The target is a DUF59 domain-containing protein from Rhodoplanes.

Target sequence: MDDPHLLMALKDVLDPALGINIVDLGLVERARWTADGIEVEIALPPQCPASTPLLEQTRAVLDRRFPEARAIRIVRTERPWSLDRLTGPGLLALGSTDDDSDDPEPTIEASVLEAPGRSH

Starting minibinder sequence: SIEENIRRSREVLEKLEEIVENKVSYKKARKIIKELKKEYPGVNFKKLIRFMEMIAKMQGLPFPLLQ

This is the structural model for those sequences.
């Protein structure tokens, strides 16, 4: 049984290449409380070094949101991903025409999007 | 509408998933994607293809659609 509060917190974890949260991408196989604390299973490419930053982000989010957790276990799932794992918001974000961070013109483009300190 | 955009994006992903799962050849995959781009204008194929590349890697499958 997945805990809905854990899933909500995991929406703060974004895939760095896509900018879409891992819950909406269907990458969270399981999120539950156990006797030892929190256990999360995440689908990640087996040979991809970039998955290590994603795991660290996941841990940081859970540590911040659930300080009562005695432990946080994050494991990689080997189960095949399937299309029905995508949420409606995930599909919308994937299919939208919003900027995907390639730099088409260096003159006036995406540097406007990098304004730090006002992500809200 | 948002619901229509979601449906269109799902339809494109279904076709891309078939390419990966059926191990369609590189040449054939490029043809299929070219046809899909004509059928689904306004869909972000770049982001969808990048996502499916990640998924193919999770499954241990080659996915050279951008190659």
């Amino acid at each position: 049984m997945d805990d809905p509060h854990l899933l909500m917190a995991l929406k703060d974890v974004l895939d760095p290449a896509l900018g879409i949260n891992i819950v909406d991408l269907g990458l969270v196989e399981r999120a539950r409380w156990t006797a030892d604390g929190i256990e999360v299973e995440i689908a990640l490419p087996p040979q991809c070094p970039a998955s290590t930053p994603l795991l660290e982000q996941t841990r940081a989010v859970l540590d911040r949101r659930f300080p009562e957790a005695r432990a946080i276990r994050i494991v990689r799932t080997e189960r095949p991903w399937s299309l029905d794992r995508l949420t409606g918001p995930g599909l919308l974000a994937l299919g939208s025409t919003d900027d995907d961070s390639d730099d088409p013109e260096p003159t006036i483009e995406a540097s406007v999007l990098e304004a730090p300190g006002r992500s809200h | 509408s948002i619901e229509e955009n979601i449906r269109r994006s799902r339809e494109v992903l279904e076709k891309l998933e078939e390419i990966v799962e059926n191990k369609v050849s590189y040449k054939k995959a490029r043809k299929i994607i070219k046809e899909l781009k004509k059928e689904y204008p306004g869909v972000n194929f770049k982001k969808l293809i990048r996502f499916m590349e990640m998924i193919a890697k999770m499954q241990g499958l080659p996915f050279p659609l951008l190659q």

All structures here, and all judgments of whether binding rises, falls or holds, are computed rather than measured.

Against the starting design, our first baseline, the L13->S + K47->Q + R50->D + Q59->Y candidate loses on predicted affinity. All four original residues meet the target: L13 at L83, K47 at L94, R50 at A17 and L18, and Q59 at the W81 backbone. The candidate cannot be placed reliably, so contacts cannot tell us which mutation hurts.

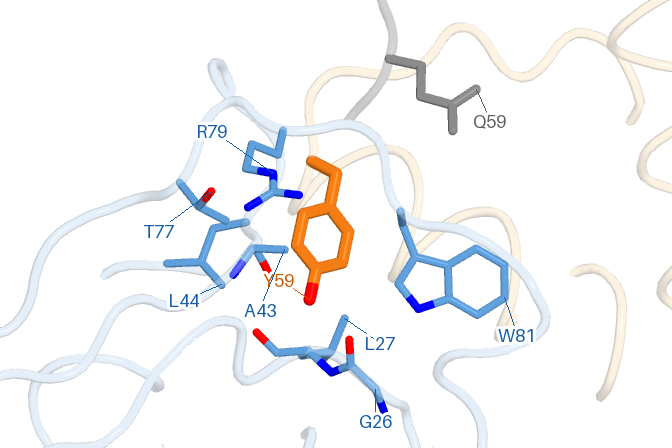
Q59->Y overlaid on the baseline pose near target L27, R79 and W81, with the old side chain gray, the new one orange and target residues blue. The close-ups each come from a single predicted structure, whose polar contacts are dashed; the discussion ignores those that don't recur across predictions.

Predicted binding with L48->M improves, making this the baseline. Both side chains rest against target L94 from helix 3, but flexible, unbranched methionine may fit better. Binder S9 also gains a hydrogen bond to the target's L91 backbone.

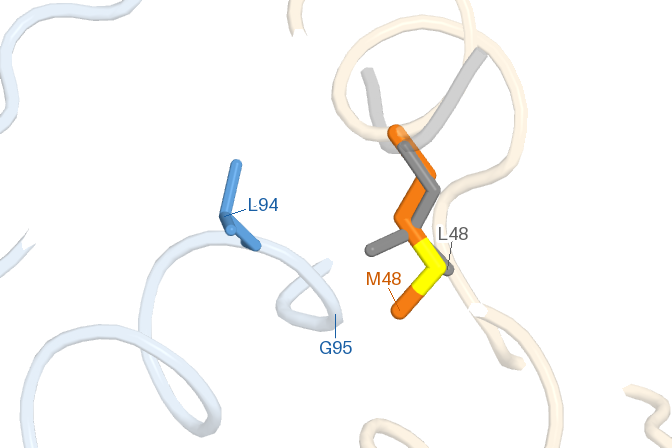
L48->M beside target L94 and G95.

The V43->M + K47->R candidate is expected to bind far more strongly than the baseline, and replaces it. In the binder's loop, M43 settles against target G95, which valine only grazed. R47 keeps lysine's salt bridge to target D99 and hydrogen bond to the A93 backbone, and adds another to the S96 backbone. Arginine's broad hydrogen-bonding head plausibly suits these backbone oxygens, though either mutation could drive the gain.

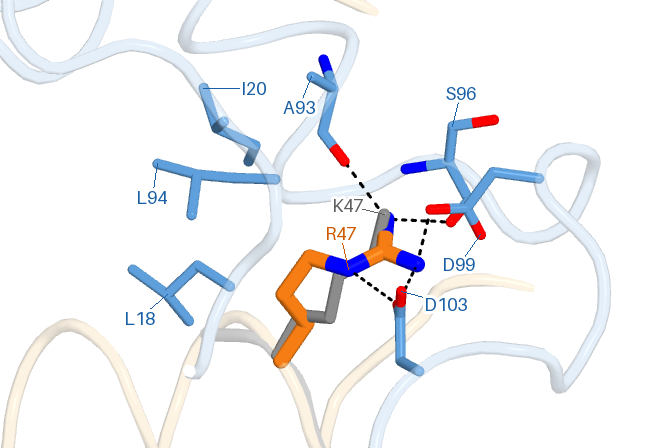
K47->R near target A93, S96 and D99, with the old binder overlaid on the new pose.

For G42->N + R50->M + M54->S + L66->K, the prediction is that binding roughly holds, and the baseline stays. M50 covers target A17 and L18 as arginine did, suggesting that this contact relies more on carbon chain than charge. The short S54 gives up target L27, while binder positions 42 and 66 make little or no contact.

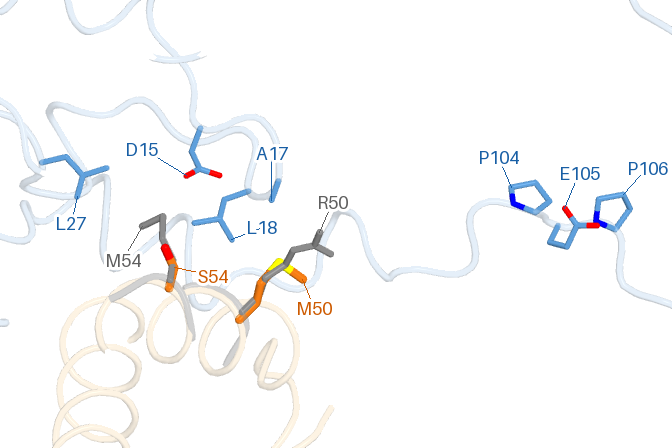
R50->M + M54->S near target A17, L18 and L27.

Introduced into the baseline, S9->Q greatly loosens modelled binding and is dropped. Serine in helix 1 fits against target L91 and hydrogen-bonds to its backbone. Glutamine bonds to the target's L92 backbone instead, while binder I6 loses target L91 and binder M43 loses target G95. The longer side chain probably needs more room than this spot offers.

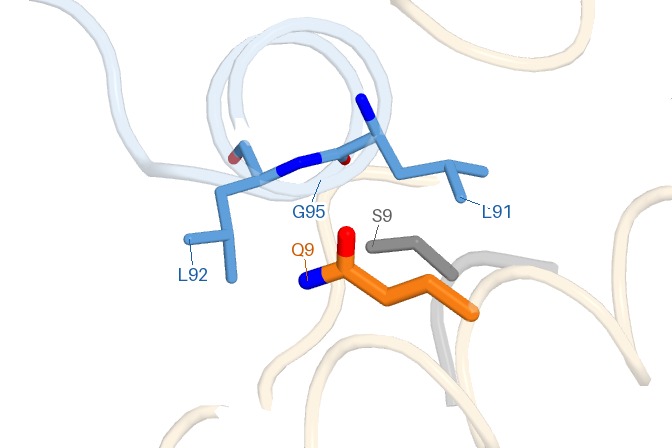
S9->Q beside target L91, L92 and G95.

Against the baseline, L13->M + N44->I loses on computed affinity. M13 sits more firmly against target L83 and L86, but the binder's loop loses N44's hydrogen bonds to the target backbone at G95 and S96, with I44 lying against target T97 and D98. The added nonpolar contact may not repay those lost bonds.

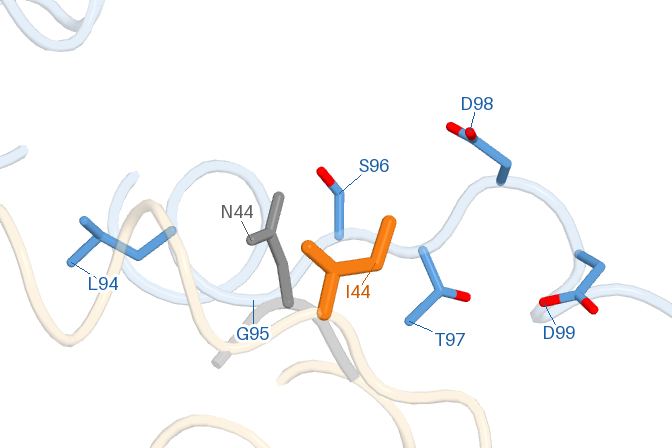
N44->I near target G95, S96, T97 and D98.

Predicted binding with I2->V + I6->F + M54->F + I55->V worsens sharply. The new side chains keep their predecessors' partners, and F54 adds target P45. Elsewhere, however, binder N44 and R47 lose their hydrogen bonds to target G95 and S96, respectively. Bulky rings may disturb the fit at a distance, though no mutation is tested alone.

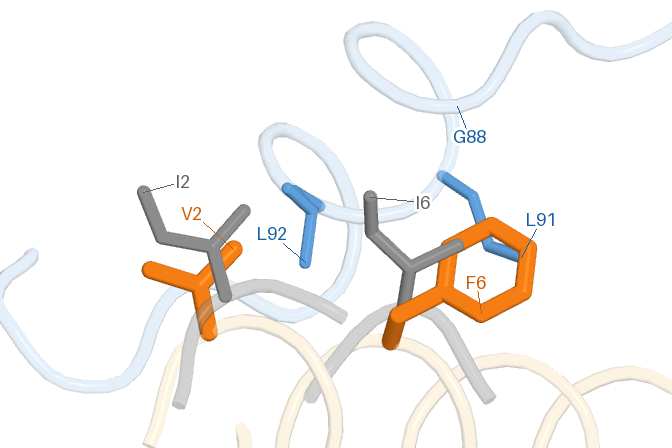
I6->F + I2->V beside target G88, L91 and L92.

The I2->V + I6->L + E17->Q + K57->L candidate is expected to bind less strongly than the baseline. L6 meets target G88, L91 and L92 just as isoleucine did, and the other three positions only skim the target before and after. The contacts do not explain this loss.

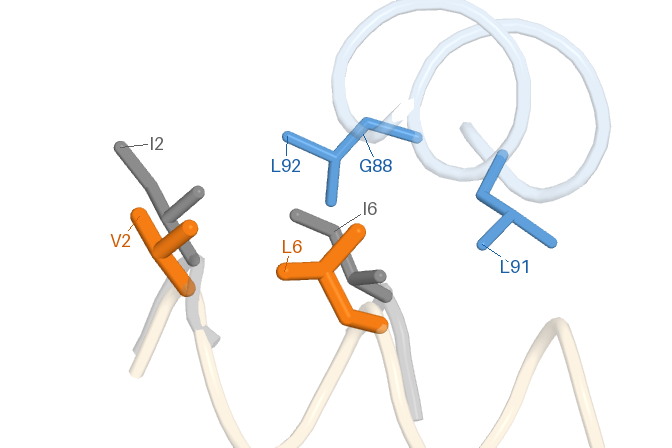
I6->L + I2->V beside target G88, L91 and L92.

For I2->P + E4->R + N5->M + K57->E, the prediction is that binding improves, and all four enter the baseline. M5 gives target L92 a hydrophobic partner where asparagine hardly reached it. E57 lies against target P45 and hydrogen-bonds to target Q47, although that bond does not persist in later models. P2 and R4 make little or no contact, so M5 and E57 are the likelier contributors.

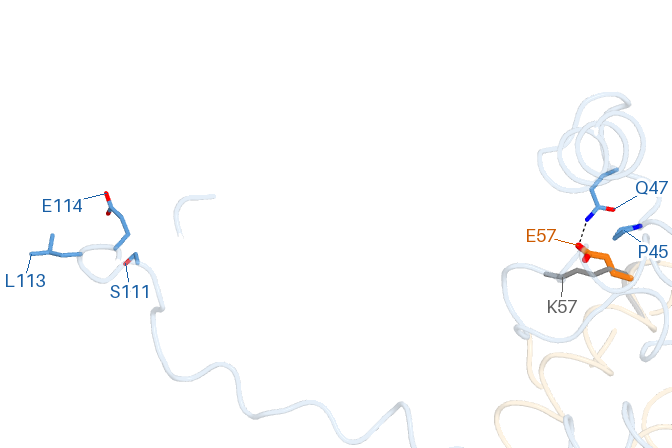
K57->E near target P45 and Q47.

Built into the baseline, L16->I + K31->R + Q59->R + Q67->N tightens modelled binding and is carried forward. R59 in helix 3 keeps glutamine's hydrogen bond to the target's W81 backbone, and the other three make no lasting contact with the target. The contacts leave the gain unexplained.

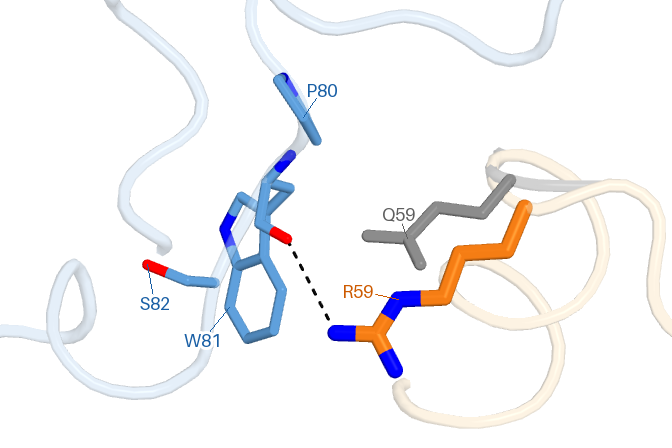
Q59->R beside target P80, W81 and S82.

Against this new baseline, I6->A + M43->F + M48->F + R59->I loses heavily on predicted affinity. No dependable complex emerges, so we can reason only from the old contacts. Alanine would cover less of target G88, L91 and L92, the rings might crowd target G95, and isoleucine's side chain cannot hydrogen-bond to target W81.

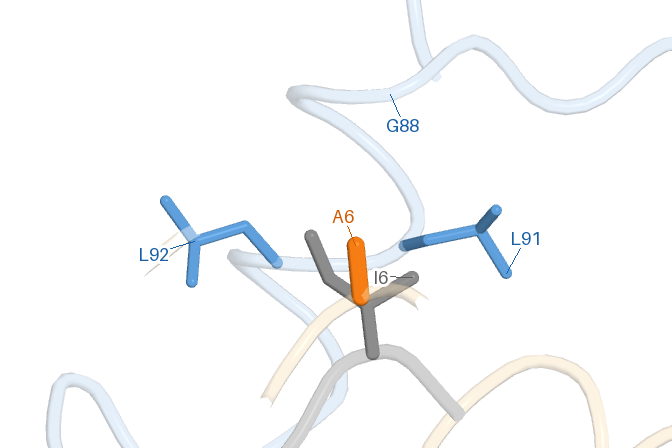
I6->A beside target G88, L91 and L92.

Computed binding with R10->N + E14->W + N44->Y + E57->I worsens greatly. In the baseline, R10, E14 and E57 lean on target L91, L83 and P45, respectively, while N44 bonds to the target's G95 and S96 backbone. Disrupting that loop is one possible cause, but the candidate's placement is too uncertain to check.

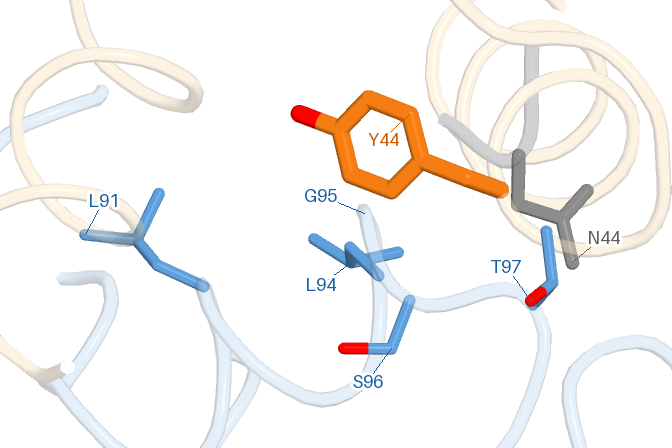
N44->Y overlaid on the baseline pose near target G95, S96 and T97.

The S1->Y + R10->I + R50->V + I55->L candidate is expected to bind far less strongly than the baseline. I10, V50 and L55 keep the same target partners. Y1 now reaches target L92, while binder M5 loses that contact and binder M48 loses target G95. Tyrosine may displace M5, although these modest changes do not clearly account for so large a drop.

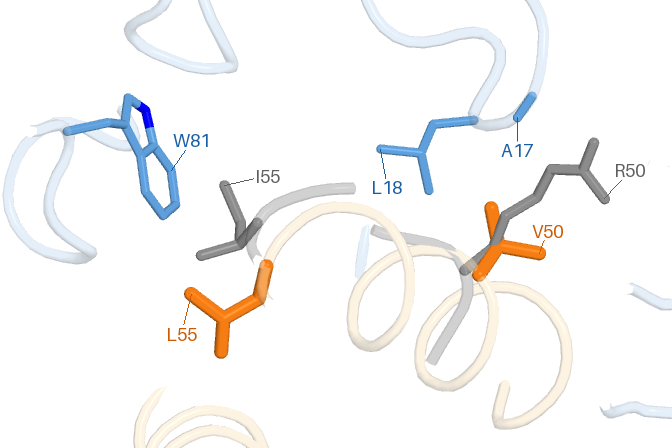
R50->V + I55->L near target A17, L18 and W81, with the old binder overlaid on the new pose.

For L13->K + E17->Q + E57->M + M58->I, the prediction is that binding worsens severely, with no trustworthy bound arrangement. Lysine would bring a charge close to target L83, L86, L91 and L94. Branched isoleucine may also fail to follow methionine's path among target A43, L44, P45 and W81.

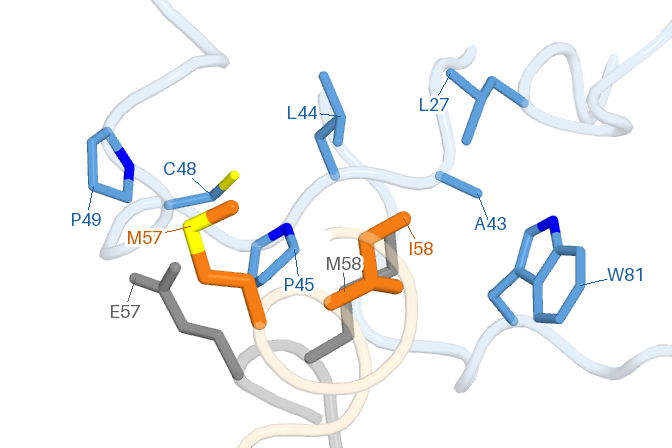
M58->I + E57->M near target A43, L44, P45 and W81.

Introduced into the baseline, M5->Q + N44->T loosens modelled binding. Q5 stays against target L92 and adds a hydrogen bond to the G95 backbone, but T44 lets go of the target. The binder shifts, and its M48 loses target L94 and G95. As with isoleucine, this suggests that N44 helps hold the binder in register.

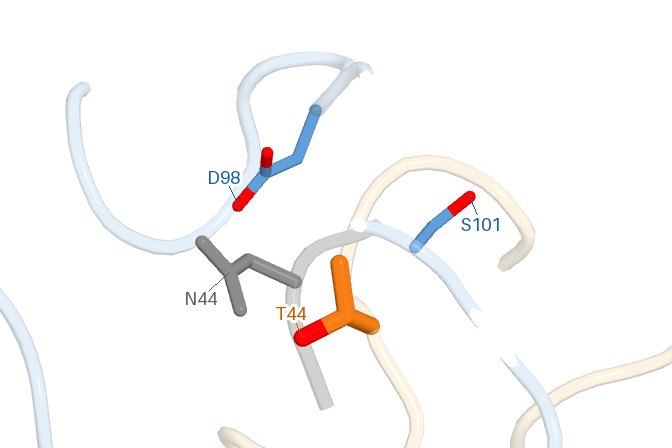
N44->T near target D98 and S101, with the old binder overlaid on the new pose.

Against the baseline, P2->T + E14->R + R47->M + E57->S loses on predicted affinity. M47 still meets target L94 but cannot make arginine's hydrogen bonds to the A93 and S96 backbone. S57 only brushes target P45, while R14 keeps target L83. The missing hydrogen bonds are a plausible cause, though they are not isolated here.

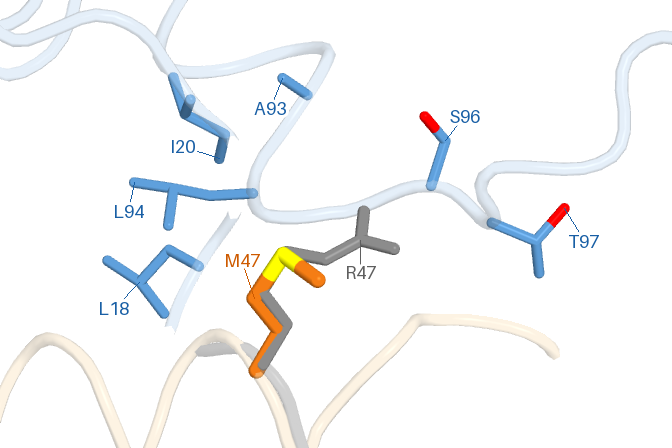
R47->M near target A93, L94 and S96.

Computed binding with S1->R + L13->V + F51->D + I55->W worsens drastically, and the candidate finds no reliable position. Binder F51 normally sits among target L18, L25, W81, L86 and L94, where burying a charged aspartate would probably be costly. Tryptophan at binder position 55 may also crowd target W81.

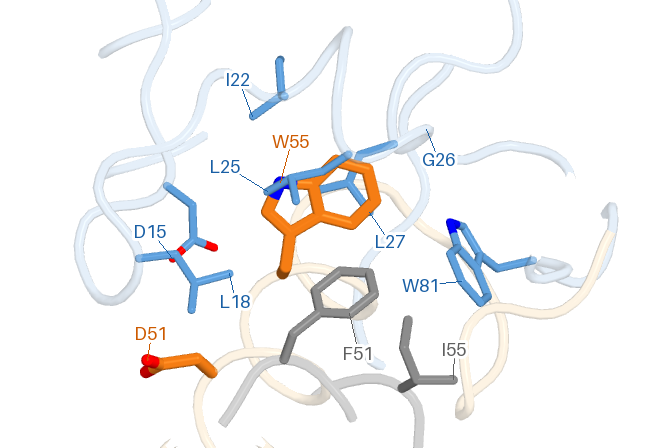
F51->D + I55->W overlaid on the baseline pose near target L18, L25 and W81.

The best design, predicted to bind far better than the start, carries I2->P + E4->R + N5->M + L16->I + K31->R + V43->M + K47->R + L48->M + K57->E + Q59->R + Q67->N.

Final sequence: SPERMIRRSREVLEKIEEIVENKVSYKKARRIIKELKKEYPGMNFKRMIRFMEMIAEMRGLPFPLLN

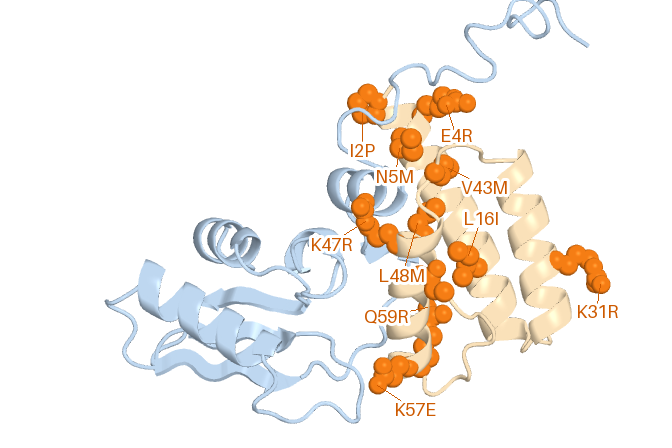
The final complex, with the target pale blue, the binder pale orange and side chains that differ from the start as orange spheres.

The predictions favor a binder that covers this target's hydrophobic surface and hydrogen-bonds to the backbone around it. On helix 3, that means aromatic F51 among the target's leucines and W81, supported by aliphatic M48, M54, I55 and M58. Only L48->M shows its benefit in isolation. On helix 1, it means nonpolar M5 and I6 against target L92, with a small hydrogen-bonding serine at position 9 beside target L91. The other favored polar anchors are N44 for target G95 and S96, R47 for target A93 and S96, and arginine or glutamine at position 59 for target W81.

Binder positions 50 and 54 appear to allow some variation. The predictions disfavor lengthening S9 to glutamine and, less certainly because the mutations come in groups, replacing N44, removing R47's hydrogen bonds, or putting charge at positions 13 and 51. Added aromatic bulk also deserves caution, since every candidate that introduces an aromatic ring is predicted to bind more weakly.